The target was a dodecin domain-containing protein, or possibly one domain of it.

Target sequence: MAIVKTSDIVGSSPKGWEDAVRAAVERASRTLIGLQEVEVTRLNAKIEGGNIVEYRAHVKIHFLLDEELPLHE

The binder was an antibody Fv, starting from: VH: EVQLVQSGGGLVQPGRSLRLSCTASGFTFNFYLVSWVRQAPGKGLEWVGFIIIRGSTITTEYAASVKGRFTISRDDSKSIAYLQMNSLKTEDTAVYYCTREDMTDVYWGQGTLVTVSS VL: DVVMTQSPLSLPVTPGEPASISCRSSQSLLSSTGFDQLDWYLQKPGQSPQLLIYLGFYRASGVPDRFSGSGSGTDFTLKISRVEAEDVGVYYCMQDLEFKEITFGPGTKVDIK

Folding the sequences together gives this model.
Amino acid sequence: MAIVKTSDIVGSSPKGWEDAVRAAVERASRTLIGLQEVEVTRLNAKIEGGNIVEYRAHVKIHFLLDEELPLHE
Amino acid sequence: EVQLVQSGGGLVQPGRSLRLSCTASGFTFNFYLVSWVRQAPGKGLEWVGFIIIRGSTITTEYAASVKGRFTISRDDSKSIAYLQMNSLKTEDTAVYYCTREDMTDVYWGQGTLVTVSS
Amino acid sequence: DVVMTQSPLSLPVTPGEPASISCRSSQSLLSSTGFDQLDWYLQKPGQSPQLLIYLGFYRASGVPDRFSGSGSGTDFTLKISRVEAEDVGVYYCMQDLEFKEITFGPGTKVDIK
């Protein structure tokens, strides 16, 4: 029986929001399996001296807790 | 708050066995990766081994210095991971740390001293 | 086997000044996903190690922005823009090649002059 669960994390990057999201997903994949979808809930950026110096992405990662992953949805 | 609590260390003679335990306390998570890292007195960090579960697949790996003598296992119903250390040598004397990864954080236990001496 | 080296092994610092630590691996740590599998840890005196930087570049939760990681492939650098007294301890780089083998560098001891 597959249970879909979500987890909230904040990705951070000096490069951009896409990179912040990619880094969050990469980190999550070390310990979680069955990653299905990343939902971006909020984008922020830290500004210093008139420049964006940090991009932050708040994401919900949707994943399955099943011991065997389904071949299709 | 998540804490890793270790137990099972002590002083033993060469050739004997010990089992270390690493229990997650506080809010329970599924910890797919558990690692053991040791540090001999006054020395750097040395990886001992890990156990990872990905779906139904369980994988263990060990450092060459302990392979065949040490076994990592876990009991998910109790949120406990174990390091079974057999045929202990004086070179195994160290503080042993367990680590567990949550998706966003890496947790380290407090360390357990194992002393192997005649 | 992957061999990790660090330079310097001992780094006396003056509070308020920058510090830089080098880490080299015997083989590339860049994975097929485009991320370097290189982490930085700090072990403060009497404490368990704590993660500072993951994937060569990204600060772990709660780590001050004075810490930054750079480099790729075989050469990596950890920088502290302004050293504080609480930053003393031993800094380790660590490689994790796809859950095959984990190797720590020898450590760099950072101390106040």

The site centred on a helix running through Asp19, Arg22, Ala23, Glu26, Arg27 and Arg30. Around it lay strand residues such as Ser7 and Ile9, and loops carrying Pro14, Lys15, Leu32 and Ile33.

All structures and binding changes here were predicted by computation, not observed in experiments. Binder residues carry H: for the heavy chain or L: for the light, and unprefixed residues belong to the target. Numbering is sequential along each chain. Each candidate was built on the best design so far, the incumbent.

## Candidate 1: L:Phe35

Swapping in L:Phe35Glu gave a weaker predicted binder. In CDR-L1, the phenylalanine had lain across Arg22, Ala23 and Glu26. Glutamate formed a salt bridge with Arg22, and L:Tyr58 gained a hydrogen bond there, but position 35 lost touch with Ala23. Losing the ring's nonpolar cover and putting an acid beside Glu26 probably outweighed those gains.

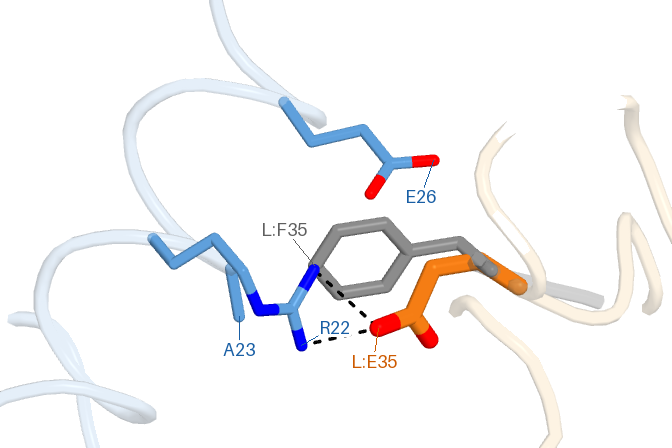
L:Phe35Glu, with the old side chain in gray, the new one in orange, and target residues Arg22, Ala23 and Glu26 in blue. Throughout, dashed lines are the polar contacts of just the one model drawn; the text counts only contacts that most of the models share.

## Candidate 2: L:Tyr54

With L:Tyr54Phe in place, predicted binding stayed level. Either ring at this framework position rested against Arg27, suggesting that the hydroxyl added little. The starting design remained the incumbent.

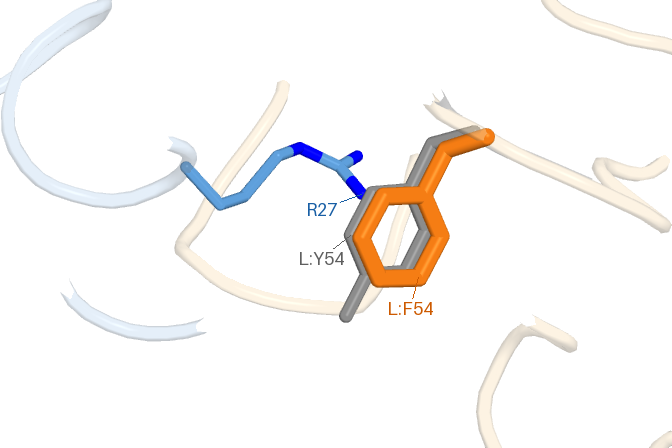
L:Tyr54Phe beside target Arg27.

## Candidate 3: H:Phe31 and H:Met103

Grafting H:Phe31Gln/H:Met103Leu onto the incumbent improved its modelled grip. In CDR-H1, phenylalanine had made no lasting target contact, whereas glutamine met Leu32 and hydrogen-bonded to the Ile33 backbone. In CDR-H3, leucine kept methionine's contacts with Ser7, Ile9 and Leu32 but lost Ala28, and its backbone hydrogen bond went to Thr31 instead of Arg27.

Nearby, H:Glu101 gained a salt bridge with Arg27 and packing against Arg30, while H:Thr104 settled against Arg27. Glutamine's polar amide or the fit of the less flexible leucine could have helped, but neither was tested alone. Both were carried forward.

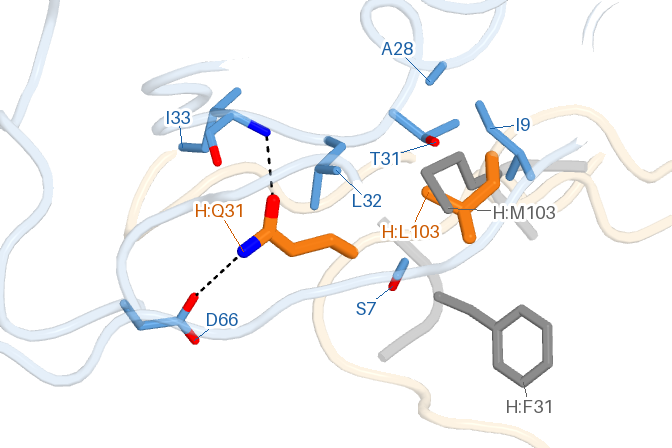
H:Phe31Gln/H:Met103Leu among target Ser7, Ile9, Ala28, Thr31, Leu32 and Ile33.

## Candidate 4: H:Ser56

Making H:Ser56Asp was predicted to leave binding essentially untouched. The CDR-H2 serine had no stable partner. Aspartate made a backbone hydrogen bond to Asp66 but also brought like charges together, effects that may have cancelled. H:Phe29 gained contact with Leu32, and the substitution was not kept.

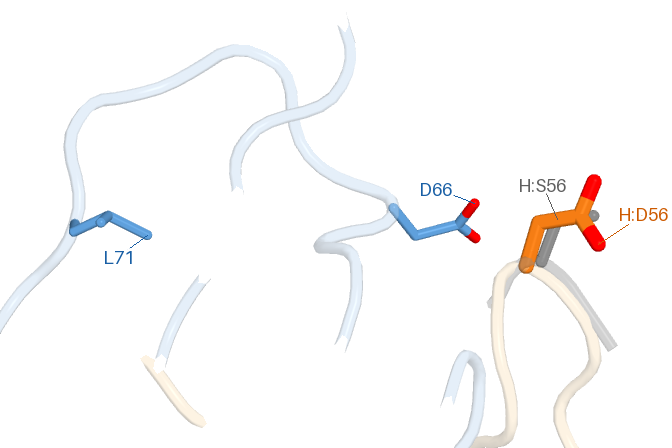
H:Ser56Asp with target Asp66 and Leu71.

## Candidate 5: H:Glu101

With H:Glu101Gln introduced, computed affinity held steady. The CDR-H3 glutamate had formed salt bridges with Arg27 and Arg30. Glutamine stayed against Arg30 and hydrogen-bonded to it and to the Arg27 backbone, so the negative charge appeared dispensable. The incumbent stood.

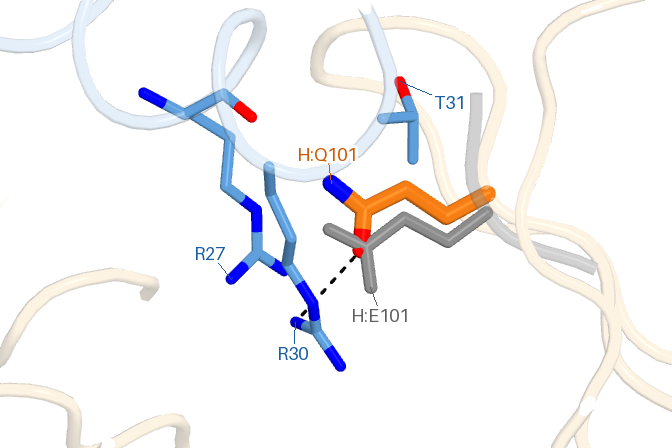
H:Glu101Gln near target Arg27, Arg30 and Thr31.

## Candidate 6: L:Ser31

Swapping in L:Ser31Lys produced a stronger predicted binder. The CDR-L1 serine had only grazed Glu26, whereas the longer, positively charged lysine formed a salt bridge with it, the likeliest source of the gain.

Elsewhere, H:Phe29 met Leu32 and H:Arg54 hydrogen-bonded to the Thr31 backbone, while salt bridges from L:Arg59 to Glu54 and from L:Asp65 to Lys46 disappeared. This candidate became the incumbent.

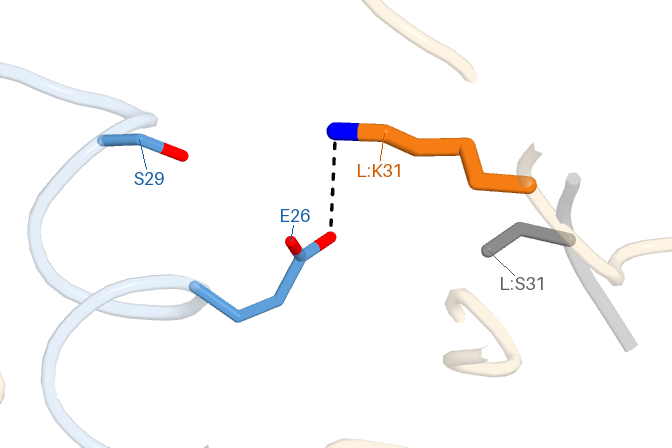
L:Ser31Lys with target Glu26 and Ser29.

## Candidate 7: L:Thr33

With L:Thr33His in place, predicted binding fell. Threonine, also in CDR-L1, had sat against Glu26 and hydrogen-bonded to it. Histidine merely brushed Arg22 and Glu26, perhaps because its bulkier ring could not place a donor where the hydroxyl had been.

Distant contacts changed too: H:Gln31 bonded to the Ile33 backbone, for example, while H:Phe29 left Leu32 and Phe63. Threonine was retained.

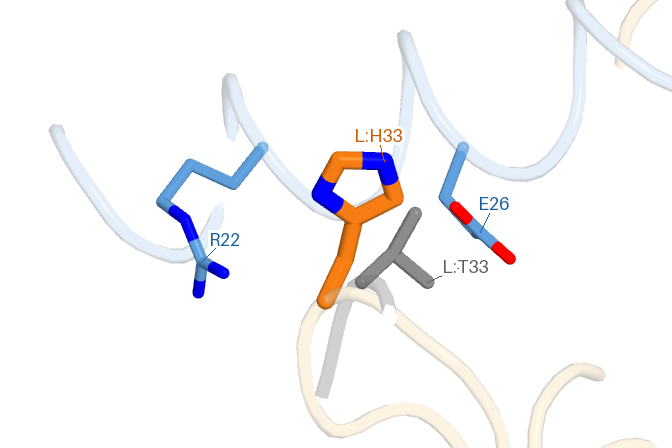
L:Thr33His beside target Arg22 and Glu26.

## Candidate 8: L:Asp96

Grafting L:Asp96Thr onto the incumbent left its modelled grip about the same. In CDR-L3, a salt bridge with Arg30 gave way to a hydrogen bond and packing against that arginine. L:Asp39 switched its salt bridge from Arg27 to Arg30, and H:Thr104 gained a backbone hydrogen bond to Arg27, which may have compensated. The substitution was set aside.

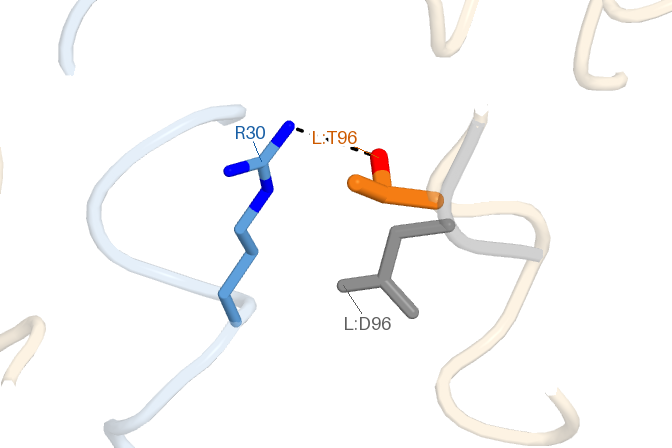
L:Asp96Thr next to target Arg30.

## Candidate 9: L:Tyr58

Making L:Tyr58Gln was predicted to compromise binding. The CDR-L2 tyrosine had covered Asp19 and Ala23 and hydrogen-bonded to Asp19. In a shifted pose, glutamine instead lay against Gly11 and Ser12, bonding to Ser12 and to the backbone there and at Val10.

The heavy chain gained some contacts but lost hydrogen bonds from H:Arg54 and H:Leu103 to Thr31. Tyrosine plausibly helped to seat the Fv on the helix, and it stayed.

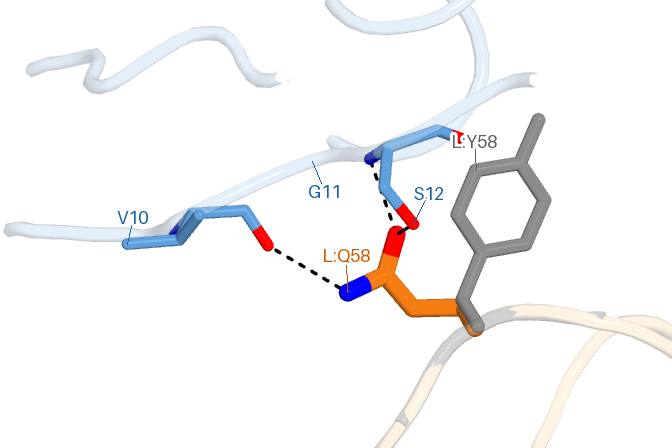
L:Tyr58Gln with target Val10, Gly11 and Ser12, the old binder overlaid on the new pose.

## Candidate 10: H:Phe29

With H:Phe29Glu introduced, computed affinity rose. The CDR-H1 phenylalanine had touched Ser7, Leu32 and Phe63, and glutamate exchanged that packing for a hydrogen bond to Ser7. H:Ile52 came against Thr31, while H:Arg54 lost its bond to the Thr31 backbone and H:Glu101 its packing against Arg30.

A polar partner may have suited Ser7 better, though the contacts did not fully explain the gain. The substitution was carried forward.

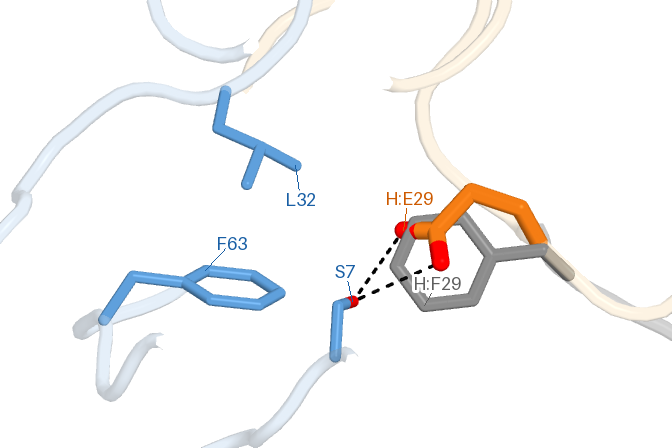
H:Phe29Glu with target Ser7, Leu32 and Phe63.

## Candidate 11: L:Phe99

Swapping in L:Phe99Leu gave a binder predicted to be about equally good. The CDR-L3 ring had leaned on Arg30, which leucine scarcely reached. That packing seemed to matter little, and the incumbent was unchanged.

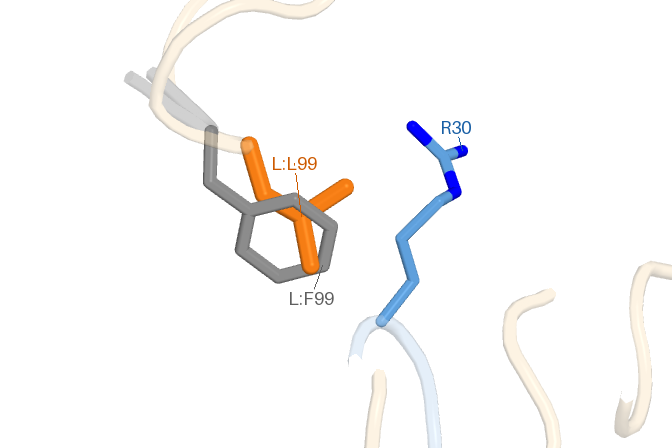
L:Phe99Leu near target Arg30.

## Candidate 12: H:Glu101

With H:Glu101Gln in place, now alongside L:Lys31 and H:Glu29, predicted binding again stayed level. A hydrogen bond to Arg30 replaced the salt bridges with Arg27 and Arg30, and H:Leu103 lost its backbone bond to Thr31. The charge looked unnecessary in this background too, but without a gain glutamate stayed.

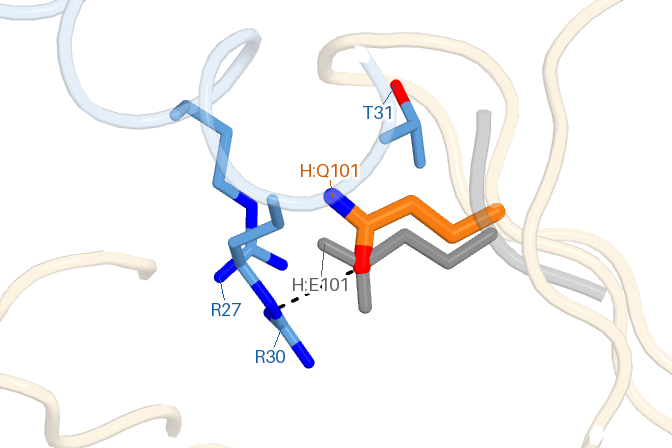
H:Glu101Gln with target Arg27, Arg30 and Thr31.

## Candidate 13: L:Phe57

Grafting L:Phe57Leu onto the incumbent made no clear difference to its modelled grip. The CDR-L2 phenylalanine had spanned Pro14 and Lys15, and leucine kept only Lys15. L:Tyr58 took up contact with Pro14, possibly making up the loss. L:Asp65 also regained its salt bridge with Lys46, while H:Leu103 lost its bond to Thr31. The substitution was not adopted.

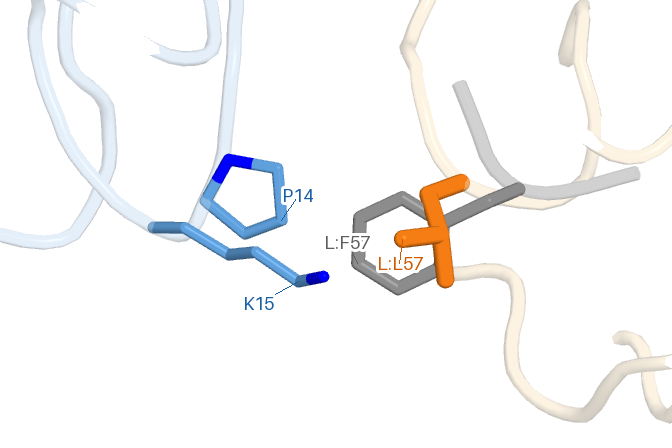
L:Phe57Leu beside target Pro14 and Lys15.

## Candidate 14: H:Ile58

Making H:Ile58Val was predicted to leave binding much as it was. Neither side chain at this CDR-H2 position engaged the target consistently, so trimming it presumably had little to disturb. Isoleucine remained.

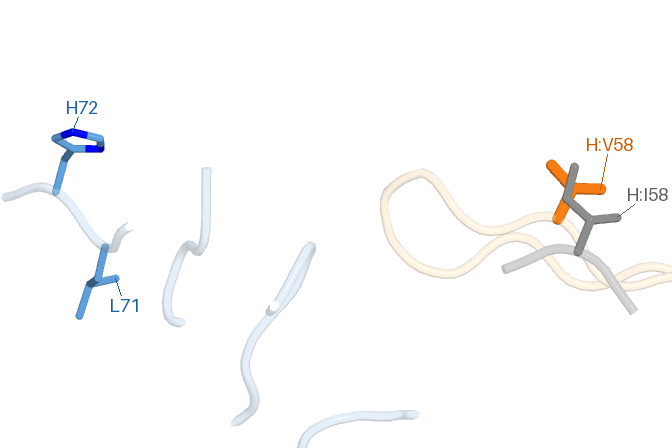
H:Ile58Val with target Leu71 and His72.

## Candidate 15: L:Asp39

With L:Asp39Glu introduced, computed affinity held steady. The CDR-L1 aspartate had formed salt bridges with Arg27 and Arg30, while the longer glutamate paired only with Arg27. H:Arg54 lost a hydrogen bond to the Arg30 backbone, but H:Ser56 gained one to Asp66 and H:Glu101 rested against Arg30. These exchanges apparently balanced, and the incumbent stood.

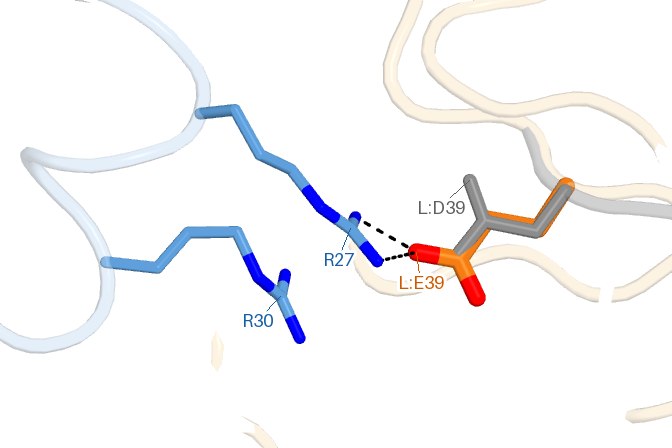
L:Asp39Glu beside target Arg27 and Arg30.

## Candidate 16: H:Glu101

Swapping in H:Glu101Arg left a binder of about the same predicted strength. The salt bridges vanished, and arginine lay against Arg27 and Arg30 despite sharing their charge. Contacts from H:Ile52 to Thr31 and from H:Arg54 to the Arg30 backbone were also lost.

Packing may have offset some repulsion, but the contacts explained this tolerance poorly. Together with the glutamine candidates, it suggested that the prediction was insensitive to charge here. Arginine was not kept.

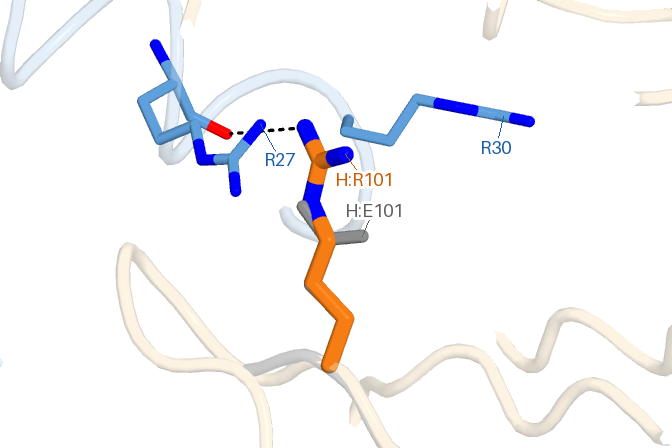
H:Glu101Arg with target Arg27 and Arg30.

## The best design and what the predictions favored

Candidate 10 was the best overall, carrying H:Phe29Glu/H:Phe31Gln/H:Met103Leu/L:Ser31Lys. It was predicted to bind far better than the starting design, with a confidently modelled interface.

Final sequence: VH: EVQLVQSGGGLVQPGRSLRLSCTASGFTENQYLVSWVRQAPGKGLEWVGFIIIRGSTITTEYAASVKGRFTISRDDSKSIAYLQMNSLKTEDTAVYYCTREDLTDVYWGQGTLVTVSS VL: DVVMTQSPLSLPVTPGEPASISCRSSQSLLKSTGFDQLDWYLQKPGQSPQLLIYLGFYRASGVPDRFSGSGSGTDFTLKISRVEAEDVGVYYCMQDLEFKEITFGPGTKVDIK

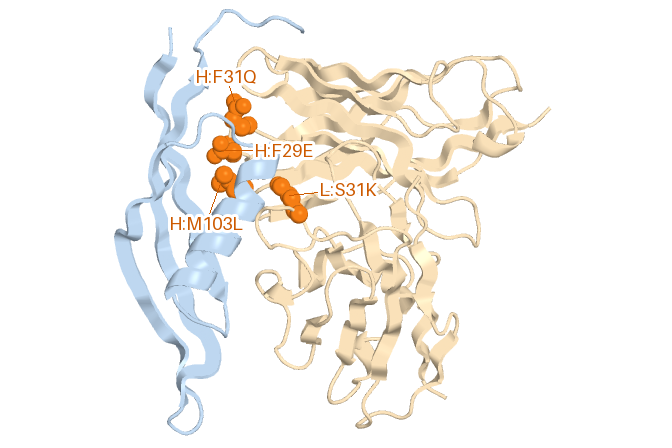
The whole final complex, with the target in pale blue, the binder in pale orange and side chains that differ from the start as orange spheres.

Along the helix, the predictions favored aromatic cover over Ala23 from L:Phe35 and L:Tyr58, with the tyrosine also bonding to Asp19. Around Glu26 they favored a long positive side chain, L:Lys31, and a compact hydrogen-bond donor, L:Thr33. On the heavy chain they preferred polar H:Glu29 beside Ser7 and, as a pair, H:Gln31 by Leu32 with hydrophobic H:Leu103 against Ile9 and Leu32.

Arg27 and Arg30 were flanked by H:Glu101, L:Asp39 and L:Asp96. Each tolerated the substitutions tried, although removing several of these acids together was never tested. The changes to avoid, by these predictions, were trading the helix-facing rings at L:35 or L:58 for polar side chains, even ones that made new bonds, and replacing L:Thr33 with a bulkier residue that lost the hydrogen bond to Glu26.